A phenylalanine projecting from a surface loop is the most distinctive residue of this site on a peroxiredoxin from Bacteroidota.

Target sequence: MSLQKGDKAPDFKLFNTEKKEVSLEDFKGKNLIIHFFPLAFTGVCTTQLCTMRDNIEYYTRLNAEVLGVSIDSIFSLGKFRSEQNYTFDLLSDFNKKMIQDYGVFCENFVFGMNGVAKRAAFVIDKDGTIQYAEVLESAGNLPDFGAIKATLESL

Starting binder, a helical minibinder of 94 residues: GYDEEEEEMAKEYFQEMKNLFKEVLEKATDEEDYEELKELLEQFKMMASGNPEAGKKLKEMAEEAKNLPEEDLKELFKNAFKVMMEYVEELEKQ

Predicted complex (target, then binder):
Amino acid sequence: MSLQKGDKAPDFKLFNTEKKEVSLEDFKGKNLIIHFFPLAFTGVCTTQLCTMRDNIEYYTRLNAEVLGVSIDSIFSLGKFRSEQNYTFDLLSDFNKKMIQDYGVFCENFVFGMNGVAKRAAFVIDKDGTIQYAEVLESAGNLPDFGAIKATLESL
Amino acid sequence: GYDEEEEEMAKEYFQEMKNLFKEVLEKATDEEDYEELKELLEQFKMMASGNPEAGKKLKEMAEEAKNLPEEDLKELFKNAFKVMMEYVEELEKQ
């Protein structure tokens, strides 16, 4: 099932890299940008997340929070976050529930790696309604950060 | 599949996970360190599950780690690291 603008964002409850539970409800009253990526420590994922980091002050001025989500474990995401100096939360969807609920589940990745997140970006408004949804079928492509900014500015 | 960027991404990932496992193993001294190694082994096993040889070995080791006393875990993790090295070497040949 594909999520689209106007849909209610599915709930999630996942641990961040500090072992604190984070849920959709924590962002009520704020805009939320969620980025999914297939694998930590890789070049394209690093470019995606560094772009988020470099724009964090702009997002804050638009009353928006940012999350990164992958199936990587809490410890490995913690190492990735620390090495790249990210200032936003990375959430571990190790059990793959959120990537399935958000329709970003990649069943067959390379070398028989099953069940990673497709690269994707969502903007969820203050009421929990999806205002932007981009799911990329090629892991080498980045989300449209300009469209994300335009969406936030219209909210 | 056949996407060169996806293949390079996966090779890069397994290399980094192997290196992280090695770092933690070399410094491991307490129960928390061994729990981190169990988590990393479970993650590597899950991601390598599509390889019949490495996937089977890592699955057996991950299951064994759940029931071993702390004194026996270090040898298990050294053996798991050897499997990880072999798998990464195999991927680099592709």

That phenylalanine, the target's Phe111, meets the binder's first helix, while the second helix lies against the target's Asp72, Ser73, Phe75 and Phe94. All structures and outcomes here are predicted rather than measured, and real binding may differ. Edits always refer to the binder, and each trial is made on, and compared with, the best design so far.

## Trial 1: E5N/M17A/Q43T

The binder's Glu5 grazes target Gly140, and its Met17 rests on target Phe41 and Ser76. In helix 2, its Gln43 hydrogen-bonds to target Asp72, Ser73 and Ser76. What happens when all three get shorter?

Result: A large predicted loss, and the edits are dropped. The binder can no longer be placed reliably. Threonine may be too short for glutamine's hydrogen bonds, though alanine also gives up nonpolar surface.

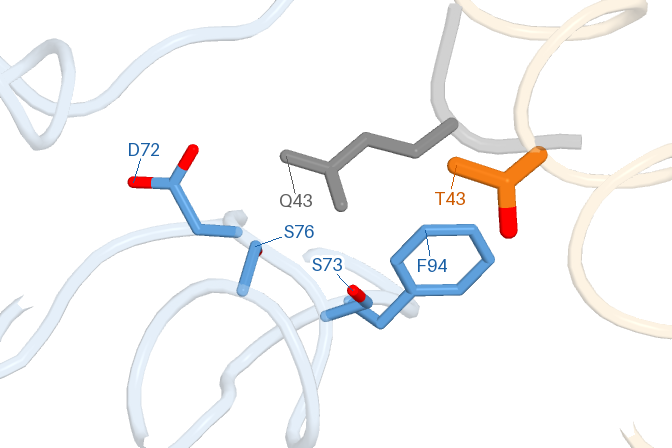
Q43T is overlaid on the earlier pose, with the old side chain gray, the new one orange and target Asp72, Ser73, Ser76 and Phe94 blue. Throughout, dashed lines are the polar contacts of just the one model drawn; the text goes by what most predictions agree on, which may be fewer bonds.

## Trial 2: G1D/E7Y

Binder Gly1 has no lasting contact, while binder Glu7 lies against target Val110 and Phe111. What does an aromatic ring do beside this nonpolar pair?

Result: No appreciable change is predicted, and neither edit is kept. The aspartate stays free and the tyrosine touches the same pair, suggesting that the ring adds little to glutamate's carbon stem.

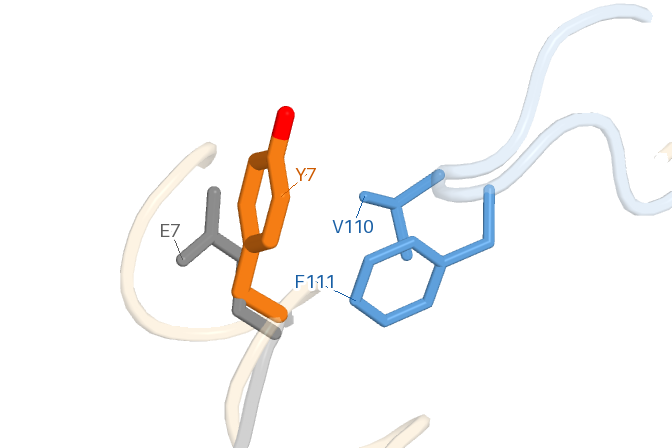
E7Y is shown with target Val110 and Phe111.

## Trial 3: E6M/A10Y/L20V

Along the binder's first helix, Glu6 touches target Phe109 and Val110, Ala10 meets target Phe111, and Leu20 reaches target Phe75, Ser76 and Lys79. How does the helix take this redistribution of bulk?

Result: The set is computed to be strongly unfavorable and is discarded. Binder Tyr10 meets target Val110 and Met113 instead of Phe111, and binder Tyr13 and Phe14 both lose target Met113. The large ring may push the helix out of place, although it is not tested alone.

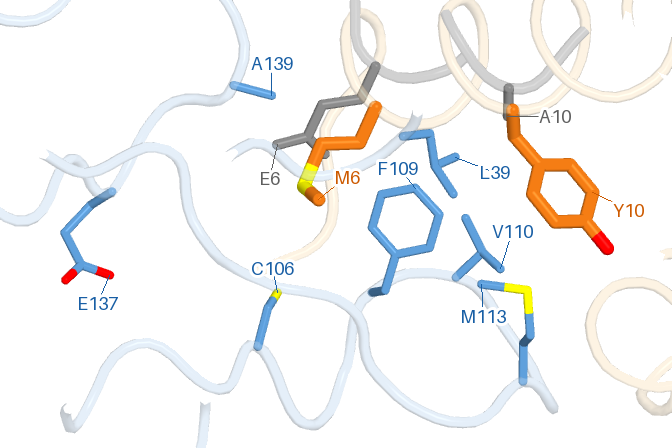
E6M/A10Y appears among target Phe109, Val110, Met113 and Ala139.

## Trial 4: Y13R/E42R/Q43H

Binder Tyr13 sits against target Leu39 and Met113 and, like binder Gln43, hydrogen-bonds to target Asp72. Binder Glu42 skims target Phe94. How do more basic side chains fare around an aspartate?

Result: They are predicted to weaken binding greatly and are not kept. No dependable arrangement of the complex emerges. Shape and hydrogen-bond geometry may matter more here than opposite charge.

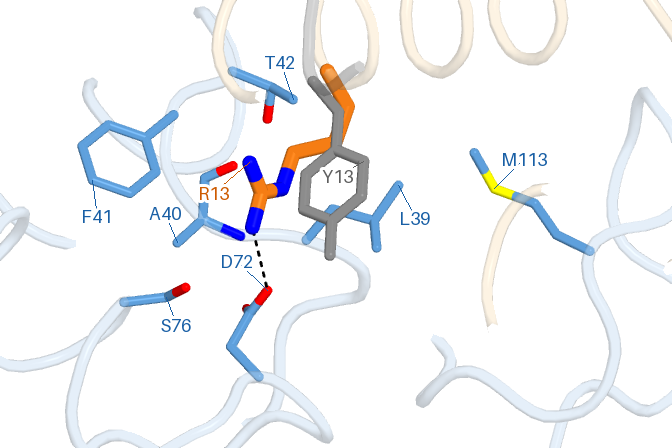
Y13R is drawn with target Leu39, Asp72 and Met113.

## Trial 5: L20V/E36K

The binder's Leu20 and Glu36 approach target Phe75 from different helices. What follows from trimming one and reversing the other's charge?

Result: The prediction hardly moves, so the starting design stays. The valine only brushes target Phe75 and Lys79, and the lysine still lies on Phe75. This tolerance points toward E6M or A10Y as the trouble in trial 3.

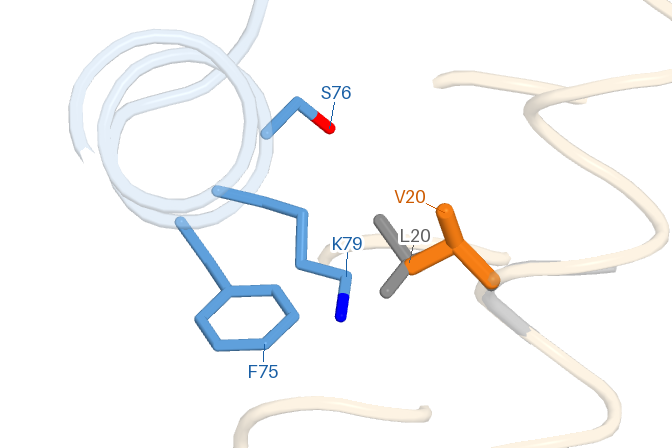
L20V is shown beside target Phe75, Ser76 and Lys79.

## Trial 6: E16K/S49Q

Binder Glu16, in helix 1, leans on target Phe41, while binder Ser49 has no regular partner. Does the sign of the charge at position 16 matter?

Result: A predicted gain, and both edits are carried forward. The lysine still touches Phe41 and the glutamine stays free, so direct contacts do not explain it. Binder Glu16 comes near target Glu83 in trial 5, which makes relief of repulsion plausible.

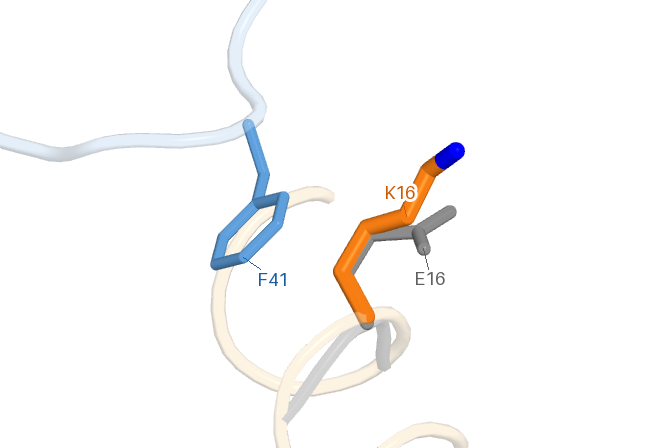
E16K is shown with target Phe41.

## Trial 7: E7K/E39V

Binder Glu7 contacts target Val110 and Phe111. Binder Glu39, in helix 2, touches target Ser73 and Phe75 and hydrogen-bonds to the backbone of Ile74. What comes of replacing both acids?

Result: The pair is expected to help and joins the best design so far. The lysine keeps both neighbours and the valine keeps only Phe75, while binder Lys11 and Met17 lose target Phe111 and Phe41, respectively. Valine may suit the aromatic surface better than a carboxylate, but either edit could be responsible.

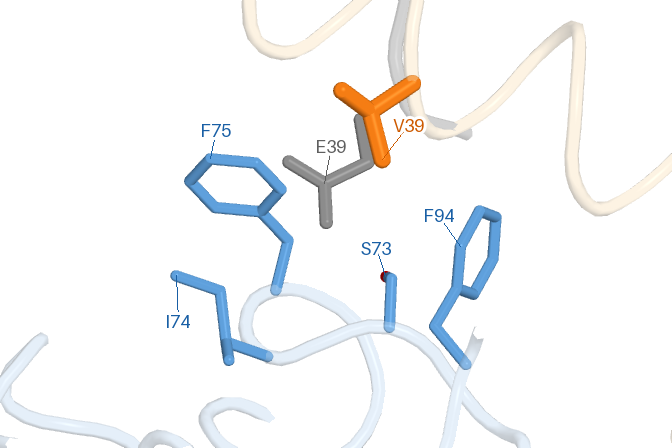
E39V appears with target Ser73, Ile74, Phe75 and Phe94.

## Trial 8: E5M/E36K

Binder Glu5 only just reaches target Val44 and Gly140, and binder Glu36 rests on target Phe75. What if these two acids go as well?

Result: The edits are computed to be about neutral and are left behind. The methionine settles against Gly140 and the lysine retains Phe75. Both positions probably lie at the rim, where contact is worth little.

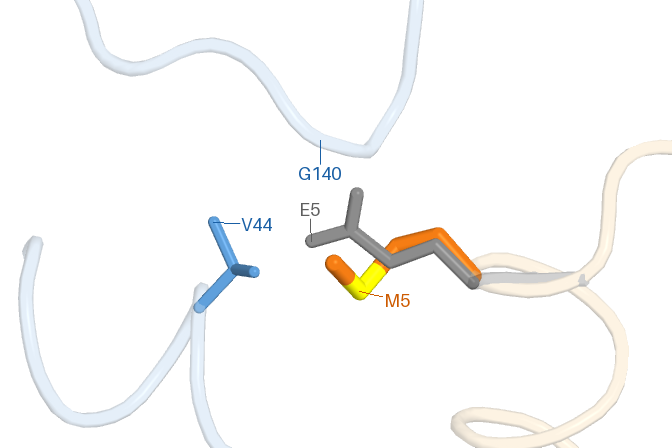
E5M is drawn beside target Val44 and Gly140.

## Trial 9: E12Y/M17N

Binder Glu12 touches target Thr42 and hydrogen-bonds to the backbone of Gly43, while binder Met17 meets target Ser76. How do a ring and a small amide serve in their places?

Result: They are expected to hurt badly and are rejected, with the binder's placement left uncertain. Tyrosine may fail to replace the carboxylate's backbone bond, and asparagine may be too short and polar for position 17.

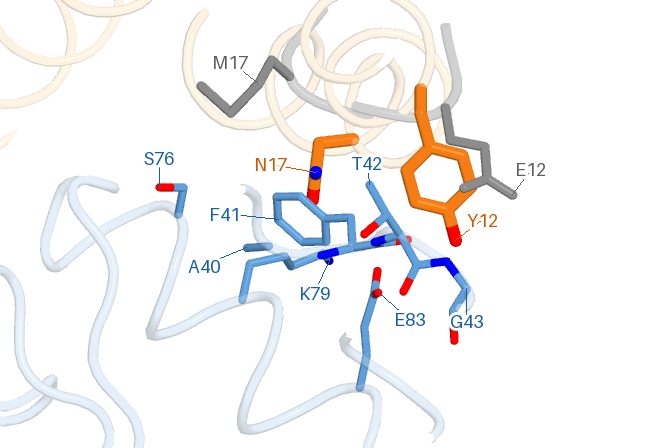
E12Y/M17N is overlaid on the earlier pose near target Phe41, Thr42, Gly43 and Ser76.

## Trial 10: E36K/M47R

In the binder's second helix, Glu36 touches target Phe75, and Met47 nestles against target Ile71 and Met113. What do positive charges do here?

Result: The pair is computed to be unfavorable and is dropped. The lysine keeps Phe75. The arginine bonds to the backbone of target Asn114, but leaves Met113 and approaches target Lys96. Since E36K appears in two neutral trials, arginine's lost packing and charge repulsion are the likelier causes.

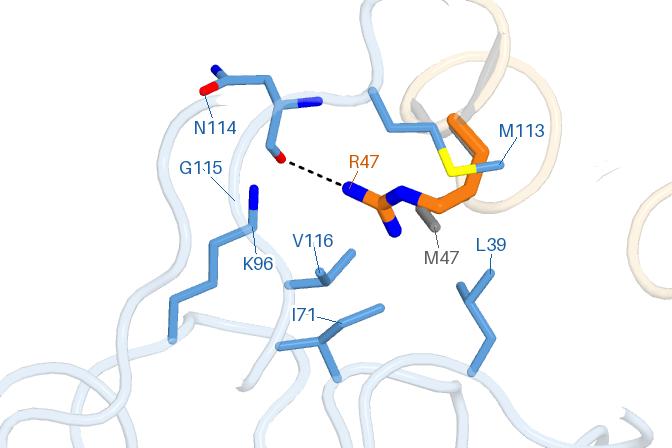
M47R is shown among target Ile71, Lys96, Met113 and Asn114.

## Trial 11: M46F/G50N

Binder Met46 lies on target Phe94, and binder Gly50, in the following loop, grazes target Phe111 and Gly112. How does the site respond to larger residues?

Result: A predicted loss, so neither is kept. The asparagine bonds to the backbone of Gly112, but the new ring loses Phe94 and merely skims target Lys96 and Asn114. Flexible methionine may fit where a rigid ring cannot, though losing glycine could also strain the loop.

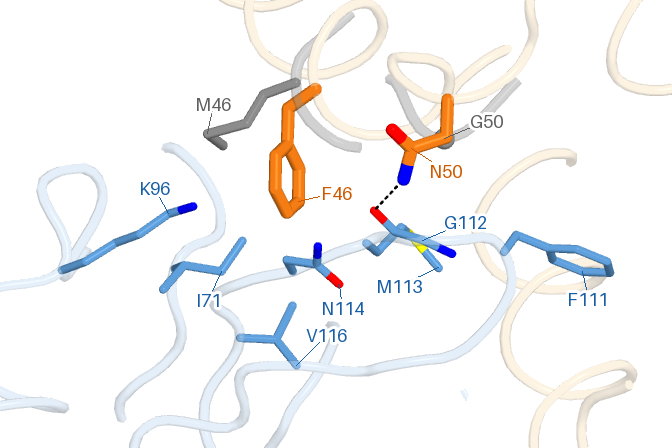
M46F/G50N appears with target Lys96, Phe111, Gly112 and Asn114.

## Trial 12: E5Y/K7A/M9R

Early in the binder's first helix, Glu5 brushes target Val44 and Gly140, Lys7 touches target Val110 and Phe111, and Met9 spans target Thr42 and Ala139. What does reshaping this stretch bring?

Result: It is predicted to weaken binding sharply and is discarded. The tyrosine makes firmer contact, but the alanine loses Val110, the arginine loses Ala139, and binder Glu12 no longer rests on Thr42. A charge in methionine's snug position is a plausible cause, though not an isolated one.

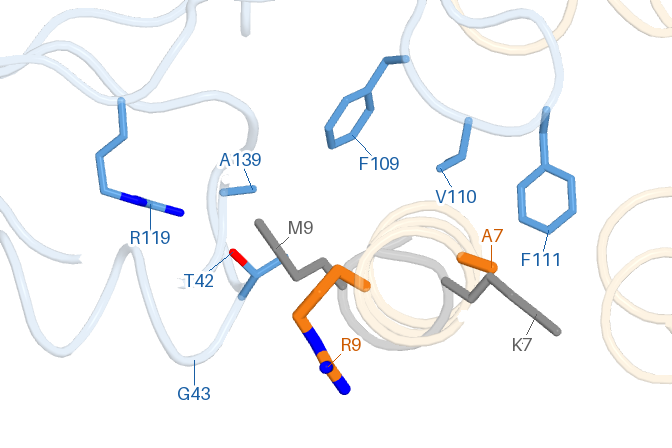
K7A/M9R is drawn with target Thr42, Val110, Phe111, Arg119 and Ala139.

## Trial 13: F14M/Y87N

Binder Phe14 presses on target Met113, and binder Tyr87, in helix 4, lightly meets target Phe111. How much rides on these two rings?

Result: Predicted binding stays about level, and the edits are not adopted. The methionine keeps Met113, the asparagine has no lasting contact, and binder Tyr13 trades Met113 for target Phe41. Nonpolar bulk seems sufficient at position 14.

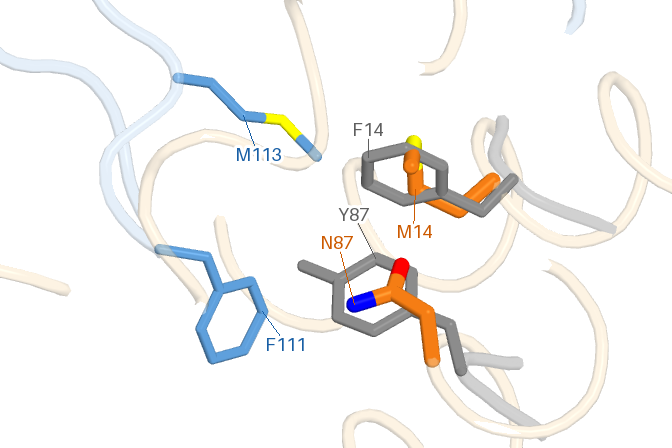
F14M/Y87N is shown with target Phe111 and Met113.

## Trial 14: E5V/M17L/Q43E

Binder Glu5 skims target Val44 and Gly140, binder Met17 touches target Ser76, and binder Gln43 bonds to target Asp72, Ser73 and Ser76. What happens when two nonpolar replacements accompany an acid beside that aspartate?

Result: The set is predicted to strengthen binding, and all three edits are carried forward. The valine and leucine make only light contact. Binder Glu43 loses the bond to Asp72 but holds both serines, and binder Glu6 gains a bond to the backbone of target Val110. A carboxylate may accept the serines' hydrogen bonds well enough to offset the nearby like charge, but no single edit can claim the gain.

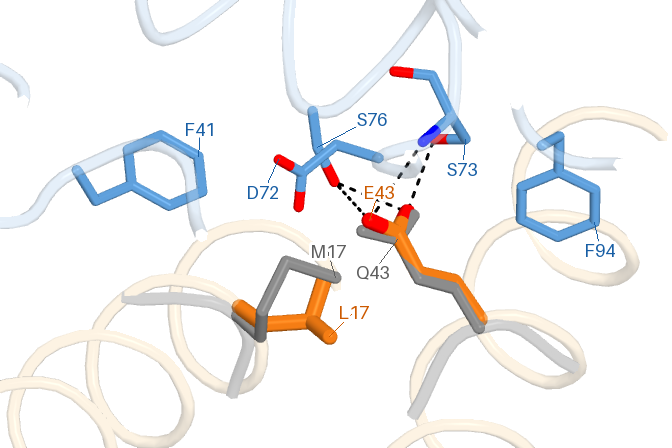
M17L/Q43E appears with target Phe41, Asp72, Ser73, Ser76 and Phe94.

## Trial 15: Y2E/Y13H/L40H

Binder Tyr2 now touches target Ser138, and binder Leu40 rests on target Phe75. Binder Tyr13 contacts target Leu39, Met113 and Asp72. How do an acid and two histidines compare?

Result: Neither a gain nor a loss is predicted, and the best design so far stands. Positions 2 and 40 keep their partners. Binder His13 leaves Met113 but bonds to Asp72 and the backbone of target Ala40, perhaps an even exchange.

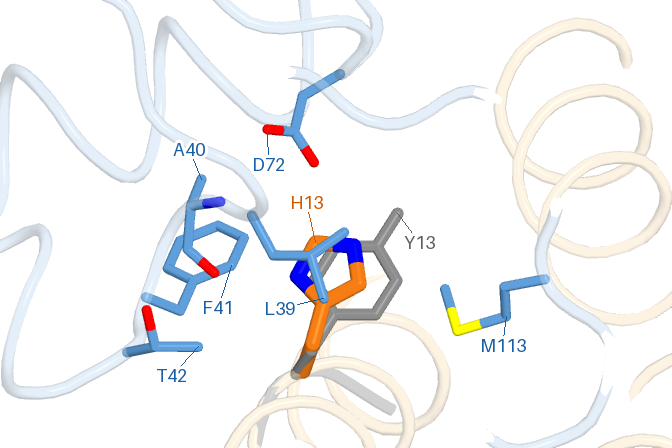
Y13H is drawn among target Leu39, Ala40, Asp72 and Met113.

## Trial 16: Y2E/E6Q

Binder Tyr2 meets target Ser138, while binder Glu6 lies along target Phe109 and Val110, bonding to the latter's backbone. What does moving the charge from position 6 to position 2 do?

Result: The computed effect is negligible, and neither edit stays. The glutamine preserves the old contacts, and the new glutamate bonds to Ser138 and the backbone of target Ala139. Binder Lys16, however, loses a salt bridge to target Glu83, which may cancel any benefit.

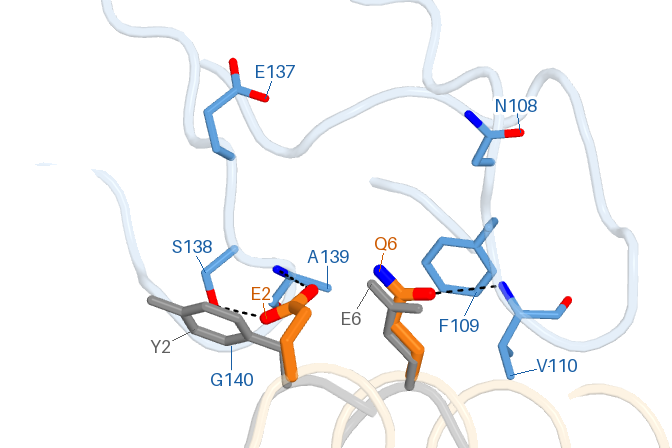
Y2E/E6Q is shown with target Phe109, Val110, Ser138 and Ala139.

## Trial 17: E6D/E43I

Binder Glu6 bonds to the backbone of target Val110, and binder Glu43 to target Ser73 and Ser76. What if the first is shortened and the second made nonpolar?

Result: A large loss is predicted, and the pair is rejected. The aspartate misses the backbone bond, and the isoleucine touches only target Phe75. Losing the serine bonds is the likely main cost, consistent with trials 1 and 4, although each also changes other positions.

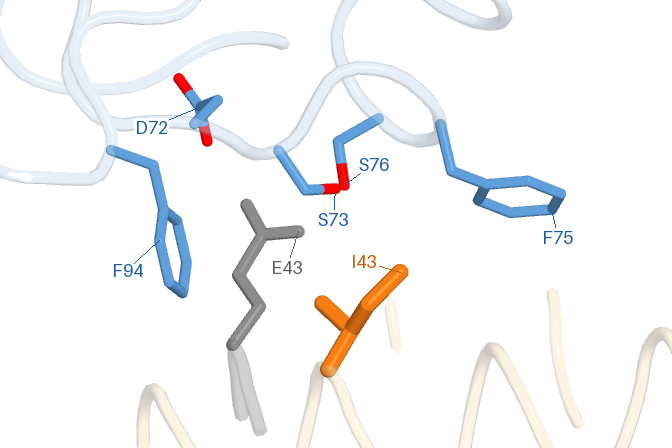
E43I appears beside target Asp72, Ser73, Phe75, Ser76 and Phe94.

## Trial 18: E6Q/Y13H/E71K

Binder Glu6 contacts target Phe109 and Val110, and binder Tyr13 contacts target Leu39, Met113 and Asp72. Binder Glu71, in helix 4, has no stable partner. How does this combination fare?

Result: It is expected to make little difference and is not kept. The glutamine stays in place without its backbone bond, and the lysine remains free. The histidine again bonds to Asp72 and the backbone of target Ala40, suggesting that it can stand in for tyrosine.

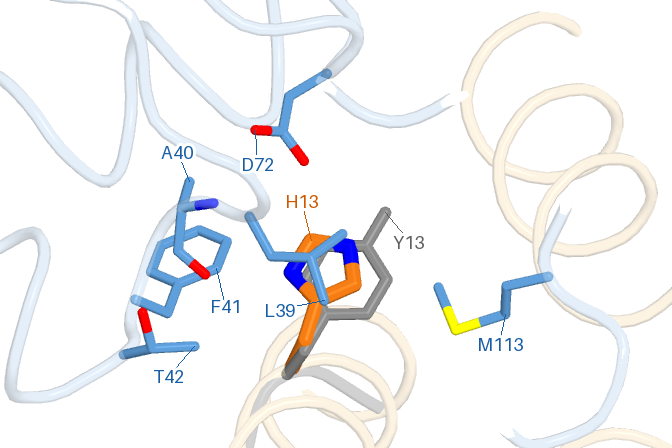
Y13H is shown with target Leu39, Ala40, Asp72 and Met113.

## What the target wants

The best design overall comes from trial 14. It carries E5V/E7K/E16K/M17L/E39V/Q43E/S49Q, a large predicted gain over the start.

Final sequence: GYDEVEKEMAKEYFQKLKNLFKEVLEKATDEEDYEELKVLLEEFKMMAQGNPEAGKKLKEMAEEAKNLPEEDLKELFKNAFKVMMEYVEELEKQ

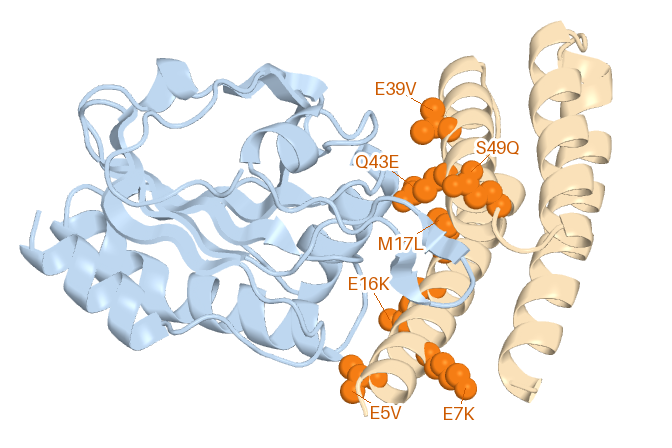
The whole final complex shows the target in pale blue and the binder in pale orange, with side chains that differ from the start as orange spheres.

The predictions favor a binder with a polar centre and nonpolar packing around it, though the grouped edits make each preference an inference. At the centre, they favor glutamate or glutamine at binder position 43 to reach target Ser73 and Ser76, and tyrosine or histidine at 13 to bond to target Asp72.

Along the binder's first helix, they favor a small residue at 10 against target Phe111, methionine at 9, and nonpolar bulk at 14 and 17. Glutamate at 12 and glutamate or glutamine at 6 can reach the target's backbone, while lysine at 16 complements target Glu83. On the second helix, they favor valine at 39 against target Phe75, and methionines at 46 and 47 for target Phe94, Ile71 and Met113. Binder positions 2, 5 and 36 appear permissive.

The changes to avoid are those that accompany predicted losses: threonine, histidine or isoleucine at binder position 43, arginine at 9, 13 or 47, large rings at 10, 12 or 46, and alanine or asparagine at 17.